# Varying a minibinder against phosphomevalonate dehydratase small subunit

The target was the phosphomevalonate dehydratase small subunit from Methanococcoides burtonii.

Target sequence: MVTIKIECRTIARGVAEGEVLLSEDALSFLGNVDPKTGVVVDPGHAIYGECIRDKILVFPHGKGSTVGSYVIYQLKKNNVSPAAMINIDSEPIVAVGAIISDIPLVDRLDKDPFTIFKNGDRVKVDSTSGFVELMDR

Starting binder sequence: MGWKKLLLKLLEELKNFEDKFSTLYVFLIGLALAAKQEGEEFSIDEALRLVKENAPAFSGVDVDEVKSAFNKFMEVNQ

A model of the two together, with the target as the first chain:
Amino acid sequence: MVTIKIECRTIARGVAEGEVLLSEDALSFLGNVDPKTGVVVDPGHAIYGECIRDKILVFPHGKGSTVGSYVIYQLKKNNVSPAAMINIDSEPIVAVGAIISDIPLVDRLDKDPFTIFKNGDRVKVDSTSGFVELMDR
Amino acid sequence: MGWKKLLLKLLEELKNFEDKFSTLYVFLIGLALAAKQEGEEFSIDEALRLVKENAPAFSGVDVDEVKSAFNKFMEVNQ
Repeated sequence: MVTIKIECRTIARGVAEGEVLLSEDALSFLGNVDPKTGVVVDPGHAIYGECIRDKILVFPHGKGSTVGSYVIYQLKKNNVSPAAMINIDSEPIVAVGAIISDIPLVDRLDKDPFTIFKNGDRVKVDSTSGFVELMDR
Repeated sequence: MGWKKLLLKLLEELKNFEDKFSTLYVFLIGLALAAKQEGEEFSIDEALRLVKENAPAFSGVDVDEVKSAFNKFMEVNQ
């Protein structure tokens, strides 16, 4: 199968690969995510009950408290962070969290990630080079 | 951790964000909370000095206003 490469903007450098988890809802890391487990614990959230550990986590943007950057740092220290994150347009809360935690983050993909990816797709995020690659379906 | 090293990394990596005030405000808070968790002494004055010395992309930001907002946030959320 031919792989698909999508150009994107680099926010937090790095390379990671994993299975896609799509969240159509924005994420407030303070409140939506348990920093000890990586599980989405807000019953009203679109991905309630899912674990973000080692996923290529796709969501539109962060929201909520500026403490959310620190929650992302806690997730990394607890080994339950995403492998990488993809935003539509990143905002400072998630961007800062990704950078201080060494979690690759890209945004502004040339194709809408919510139309081209499905849950479980295997995706490589090469933030350092500015590409996302759909590897396996 | 070395919060001063992370500060310099954040300044370089986020220099192209459009809302400079919010970007600076958010990363100073995130950095201060991470430093506190690691038992490091964070200084807002030293952080803003390093911003002034190293980050022309943020030169248009009113650092006294950022410091005021930072201090208000930390007072309420400690």

All structures here were modelled and all binding outcomes predicted from them, with nothing measured.

## Trial 1: Q37R

Binder Q37, on helix 2, hydrogen-bonded to target Y70 and lay against both that ring and target Y73. With arginine in its place, predicted affinity fell sharply, and the starting design was kept. The complex could not be modelled reliably, so the new contacts were unknown. Added length and positive charge near target K77 may have fitted poorly among the starting design's side chains.

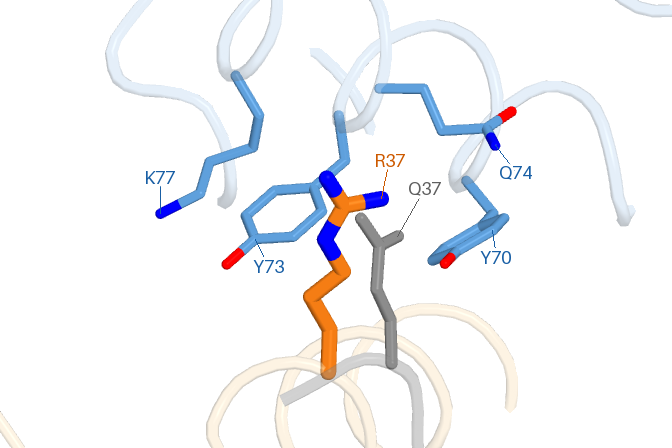
Q37R is shown with the old side chain in gray, the new one in orange, and target Y70, Y73, Q74 and K77 in blue. The close-ups each come from a single predicted structure, whose polar contacts are dashed; a bond that most other predictions lack is treated as absent in the text.

## Trial 2: K9L, L33I, Q37T

On helix 1, binder K9 touched target I99 and formed a salt bridge with target D102. On helix 2, L33 rested against target Y70, the hydrogen-bond partner of Q37. The triple mutant came out far behind in the prediction and was dropped. Its placement on the target was uncertain. Leucine cannot form a salt bridge, and beta-branched isoleucine and threonine suit helices less well than the residues they replaced, so any of the three could have contributed.

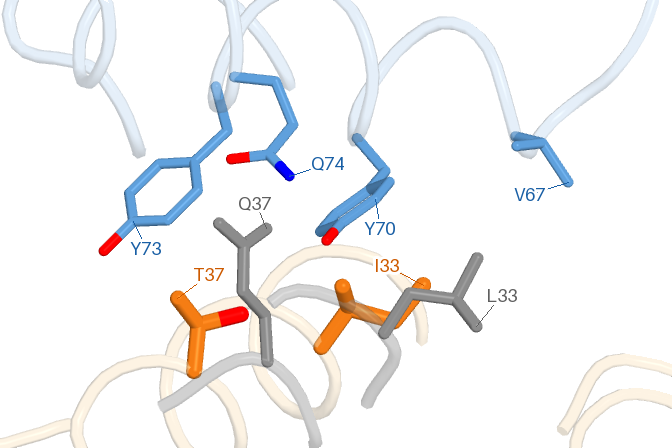
Q37T and L33I appear with target V67, Y70, Y73 and Q74.

## Trial 3: S22V, L33F

Both mutations lay on binder helix 2, where S22 grazed target P92 and L33 contacted target Y70. Together they were computed to be strongly unfavorable, and neither was kept. No dependable binding arrangement emerged. A rigid ring at position 33 may have crowded the target tyrosine, although its effect could not be separated from the valine's.

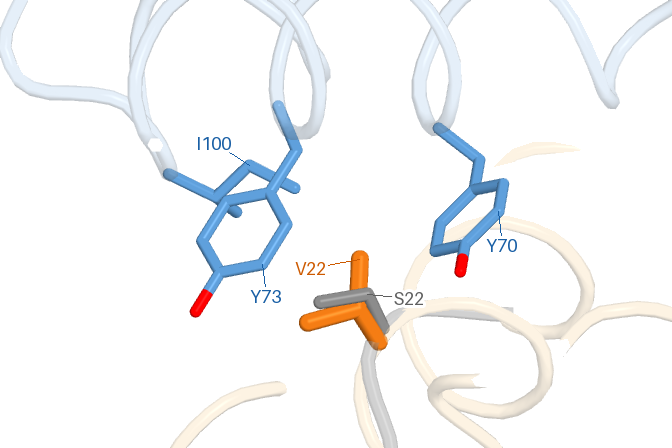
S22V is shown with the old binder laid onto the new pose, along with target Y70, Y73 and I100.

## Trial 4: F73H

Binder F73 reached from helix 4 to target V67. Replacing it with histidine made the modelled interaction weaker, so the phenylalanine stayed. The model was too uncertain to show what histidine touched, but a smaller, more polar ring is plausibly a poorer partner for a nonpolar valine.

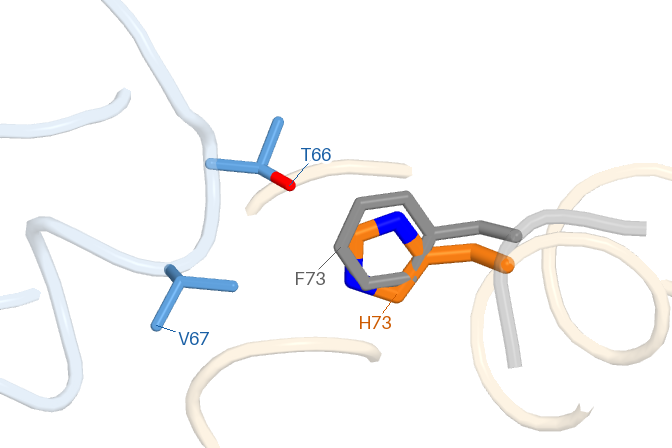
F73H is drawn with target T66 and V67.

## Trial 5: S22H, Q37R, E38D

These mutations spanned binder helix 2. S22 had only brushed target P92, Q37 had contacted target Y70 and Y73, and E38 had hydrogen-bonded to target Y73 while forming a salt bridge with target K77. Predicted affinity rose, and all three were carried forward in the best design so far.

H22 now rested on target P92, and R37 stretched along target Y70, Y73 and K77 without the hydrogen bond to Y70. D38 kept the bond to Y73 but lost the salt bridge, and binder M1 left Y73. Q37R alone had been predicted to be very harmful, so its surroundings evidently mattered. Perhaps the shorter aspartate made room for arginine, or the histidine contact compensated for it.

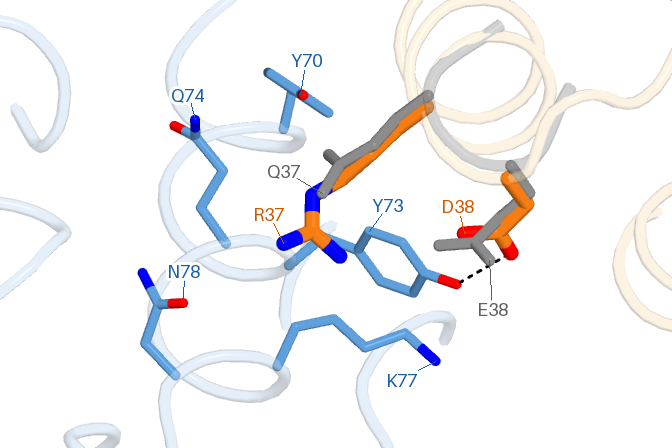
Q37R and E38D are shown with target Y70, Y73, Q74, K77 and N78.

## Trial 6: F17I, I29N

Binder F17, in a loop, nestled among target I11, E91, P92 and A95, while I29 on helix 2 just reached target T66. The pair came out behind the best design so far in the prediction and was set aside.

I17 touched only target P92. N29 hydrogen-bonded to target T66, and binder M1, T23 and Y25 also picked up contacts. These gains probably did not make up for the broad surface that the phenylalanine ring had covered.

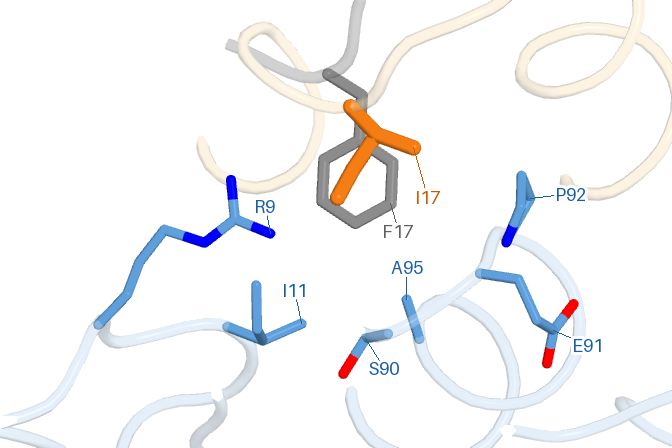
F17I appears with target R9, I11, S90, E91, P92 and A95.

## Trial 7: L33M

Binder L33, on helix 2, lay against target V67 and Y70. Methionine here was predicted to be helpful and joined the best design so far. In this model M33 contacted only Y70, and binder D38 gained a salt bridge with target K77. The contacts did not fully explain the gain, but a flexible, unbranched side chain may have settled against the tyrosine more comfortably.

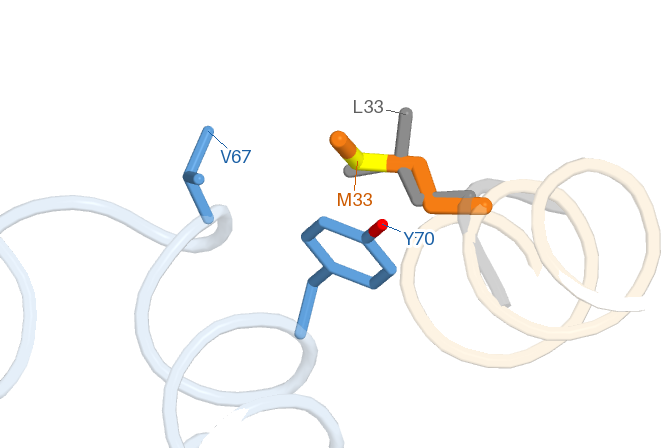
L33M is drawn beside target V67 and Y70.

## Trial 8: F17W, T23M, Y25T

The binder's loop residue F17 contacted target I11, S90, E91, P92 and A95. On helix 2, T23 and Y25 made glancing contact with target P92 and T66, respectively. With all three mutated, the modelled interaction became much weaker, and the variant was discarded. It had no trustworthy pose. Tryptophan may have been too large for the site around P92, but either helix mutation could also have been responsible.

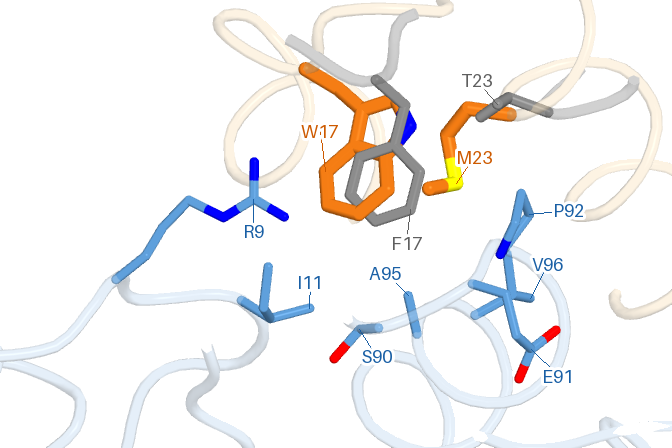
F17W and T23M are shown with target residues including I11, E91, P92, A95 and V96.

## Trial 9: F27L, G30A

In the middle of binder helix 2, F27 pressed on target V96, and G30 sat at the limit of contact with target S69, V96 and I100. Predicted affinity rose substantially, and both mutations entered the best design so far.

L27 still contacted V96, and A30 still only skimmed the same neighbors. Elsewhere, binder E13, F17 and D38 lost their respective contacts with target I99, S90 and K77, so the contacts did not explain the gain. Alanine favors a helix far more than glycine does and may have steadied this one, while leucine may have fitted more easily against V96. Neither was tested alone.

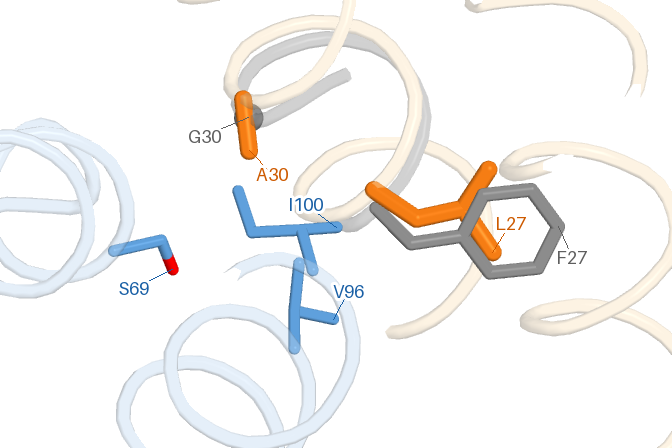
G30A and F27L appear with target S69, V96 and I100.

## Trial 10: E13R

Binder E13, on helix 1, formed a salt bridge with target R13. Reversing its charge left predicted affinity essentially unchanged, and glutamate was retained. The new arginine put a like charge near target R13 but also lay against that residue and target I99, while binder V26 gained contact with target T66. The added packing may have offset the charge penalty, or the salt bridge may have been worth little.

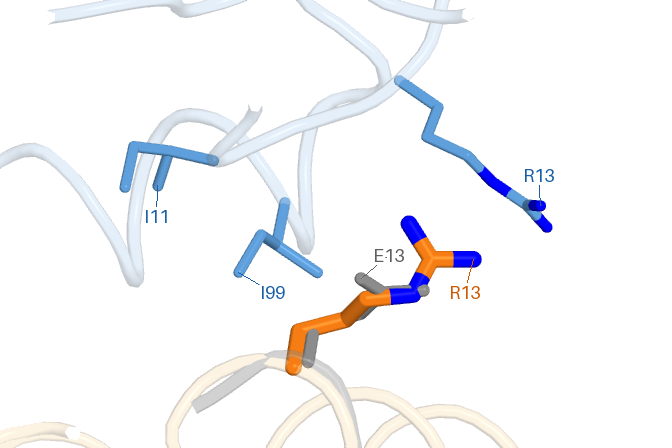
Binder mutation E13R is shown with target I11, R13 and I99.

## Trial 11: L6T, E13Q, K52R

On binder helix 1, L6 touched target I100 and E13 paired with target R13. K52, on helix 3, had no consistent target contact. The combination was predicted to be harmless but offered no advantage and was not adopted.

T6 still touched I100, Q13 lay against target R13 and I99, and R52 remained without a steady partner. Binder E12 took up a salt bridge with target R13, and binder K9 hydrogen-bonded to the backbone of I99. Neighboring residues may thus have covered for the missing charge.

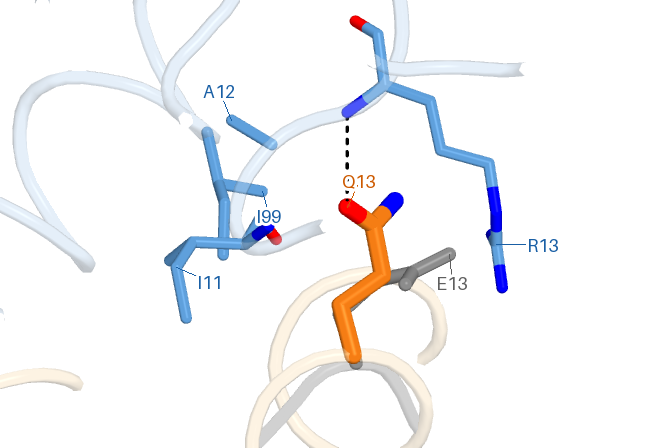
E13Q is drawn with target I11, A12, R13 and I99.

## Trial 12: E13W, I29M, L31Y

Binder E13 again gave up its pairing with target R13, this time alongside mutations at I29 and L31 on helix 2, which lightly touched target T66 and I100, respectively. The variant finished far behind in the prediction and was rejected.

W13 lay against target R13 and I99, and M29 against T66, but Y31 found no stable target contact. Binder L6 lost target I100, and K9 lost both I99 and its salt bridge with D102. One or both of the bulky rings may have displaced helix 1.

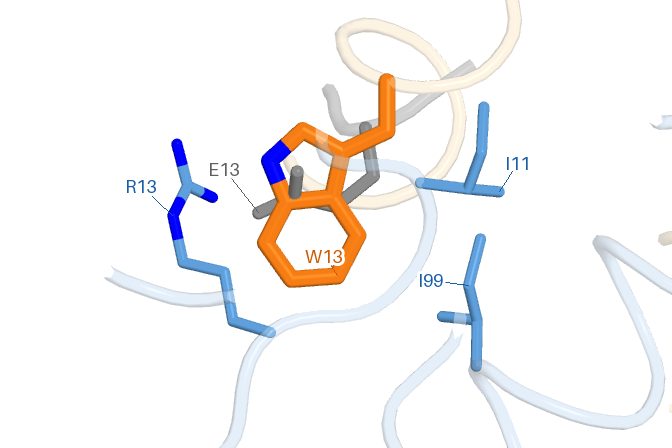
E13W appears with target I11, R13 and I99.

## Trial 13: E13F, L27F, R37W

Aromatic rings replaced three binder residues: E13, paired with target R13; L27, resting on target V96; and R37, lying along target Y70, Y73 and K77. The set was predicted to be very harmful and was not carried forward.

F13 contacted target I11, R13 and I99, F27 stayed on V96, and W37 added target Q74 to the arginine's contacts. However, binder L6, K9 and L10 lost their respective contacts with target I100, I99 and V96. As in trial 12, added bulk may have disturbed helix 1. L27F also undid part of the favorable pair from trial 9.

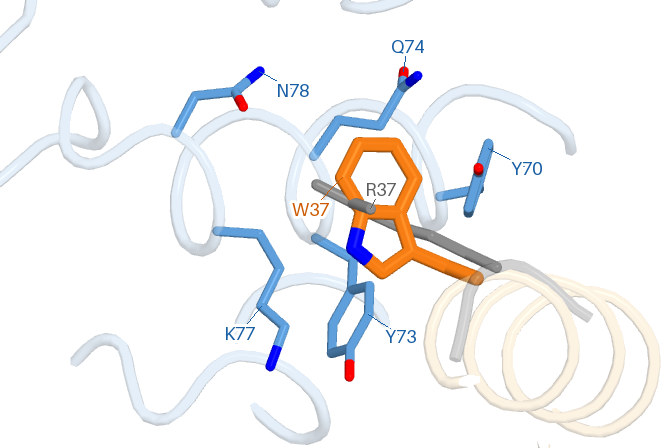
R37W is shown with target Y70, Y73, Q74, K77 and N78.

## Trial 14: E13Q, R37N

Neutral amides replaced binder E13, the partner of target R13, and binder R37, which spanned target Y70, Y73 and K77. The modelled interaction was about as strong as before, so the best design so far stood.

Q13 contacted target R13 and I99. N37 reached only Y70 but hydrogen-bonded to it, and binder D38 regained its salt bridge with K77. These polar contacts may have balanced the lost packing, suggesting that arginine was not essential at position 37.

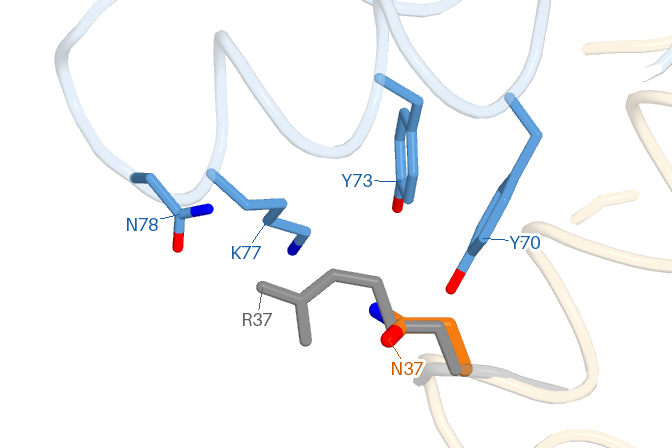
R37N is drawn with target Y70, Y73, K77 and N78.

## Trial 15: L6T

Binder L6, which touched target I100 from helix 1, was now mutated alone. The variant came out level in the prediction, and leucine stayed. T6 preserved the contact, while binder M1, E13 and V26 gained contacts with target I100, I99 and T66, respectively. A large nonpolar side chain seemed unnecessary here.

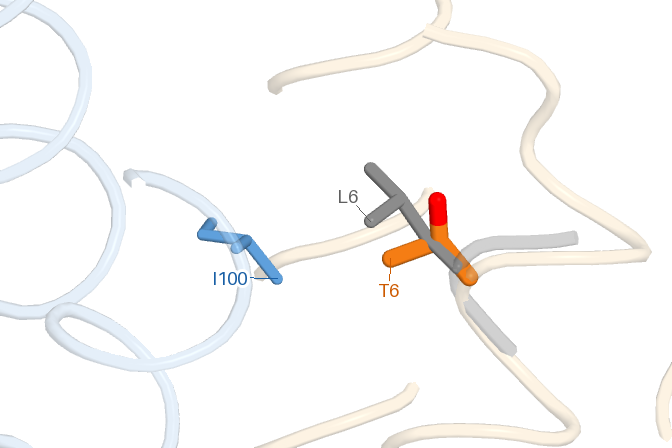
L6T appears beside target I100.

## Trial 16: L6M

The same binder leucine, next to target I100, became methionine. This mutation was computed to be neutral and was not kept. M6 reached target I99 as well as I100, and binder M1 and E13 gained contacts, while M33 lost target V67. Together with the threonine result, this suggested a tolerant position where extra reach added little.

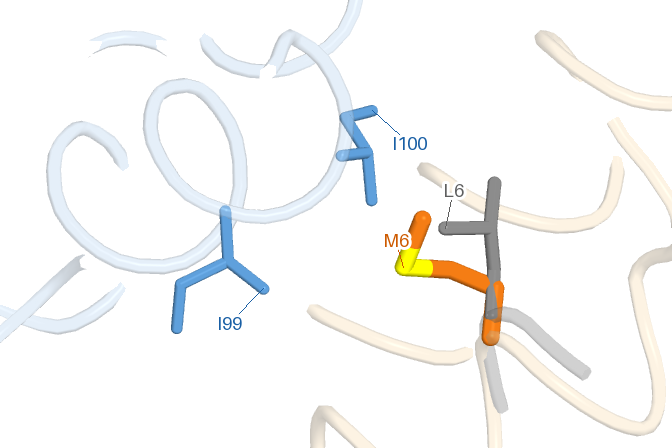
L6M is shown with target I99 and I100.

## Trial 17: M33Y

In the best design so far, M33 on helix 2 contacted target V67 and Y70. Predicted affinity fell with tyrosine, and methionine was retained. Y33 touched only Y70. Binder E13 also lost its salt bridge, and F17 lost target E91. A rigid ring may have shifted how the binder sat, which would agree with the result for the L33F-containing variant in trial 3.

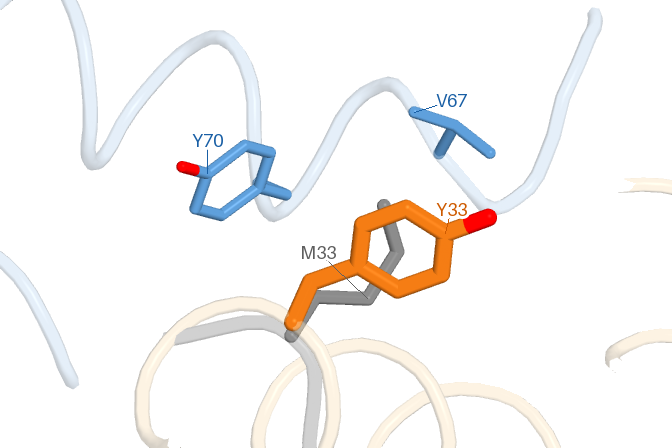
M33Y is drawn with target V67 and Y70.

## The final design and what the target wants

The design from trial 9 was the best overall, far ahead of the start in the prediction and with a confidently modelled interface. It carried S22H, F27L, G30A, L33M, Q37R and E38D.

Final binder sequence: MGWKKLLLKLLEELKNFEDKFHTLYVLLIALAMAAKRDGEEFSIDEALRLVKENAPAFSGVDVDEVKSAFNKFMEVNQ

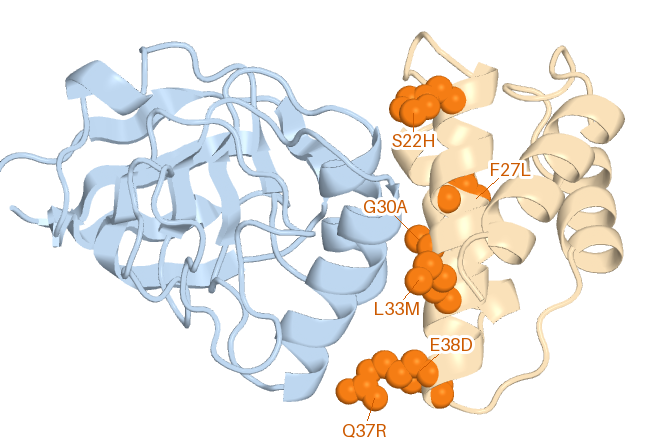
The whole final complex is shown with the target in pale blue, the binder in pale orange, and side chains that differ from the start as orange spheres.

The predictions favored a binder that covered target P92, I93, V96, I99 and I100 with mostly nonpolar side chains of moderate size. Binder L10, L14, V26 and L27 supplied much of that surface, although the first three were never varied. Leucine at 27 and alanine at 30 were favored as a pair. Phenylalanine was preferred over histidine at binder position 73, against target V67. It also seemed best at 17, beside target I11, P92 and A95, though replacements there always came with other mutations.

Around target Y70 and Y73, the predictions favored flexible methionine at binder position 33 and polar residues at 37 and 38. Arginine or asparagine served at 37 when H22 and D38 were present. Binder position 6 accepted leucine, threonine or methionine, and position 13 accepted glutamate, glutamine or arginine, so its salt bridge appeared dispensable.

The predictions argued against a ring at binder position 33, against Q37R alone in the starting design, and against combinations of bulky aromatics that cost helix 1 its contacts with target I99 and I100. New contacts at a mutated residue were a poor guide to predicted affinity unless the rest of the interface held.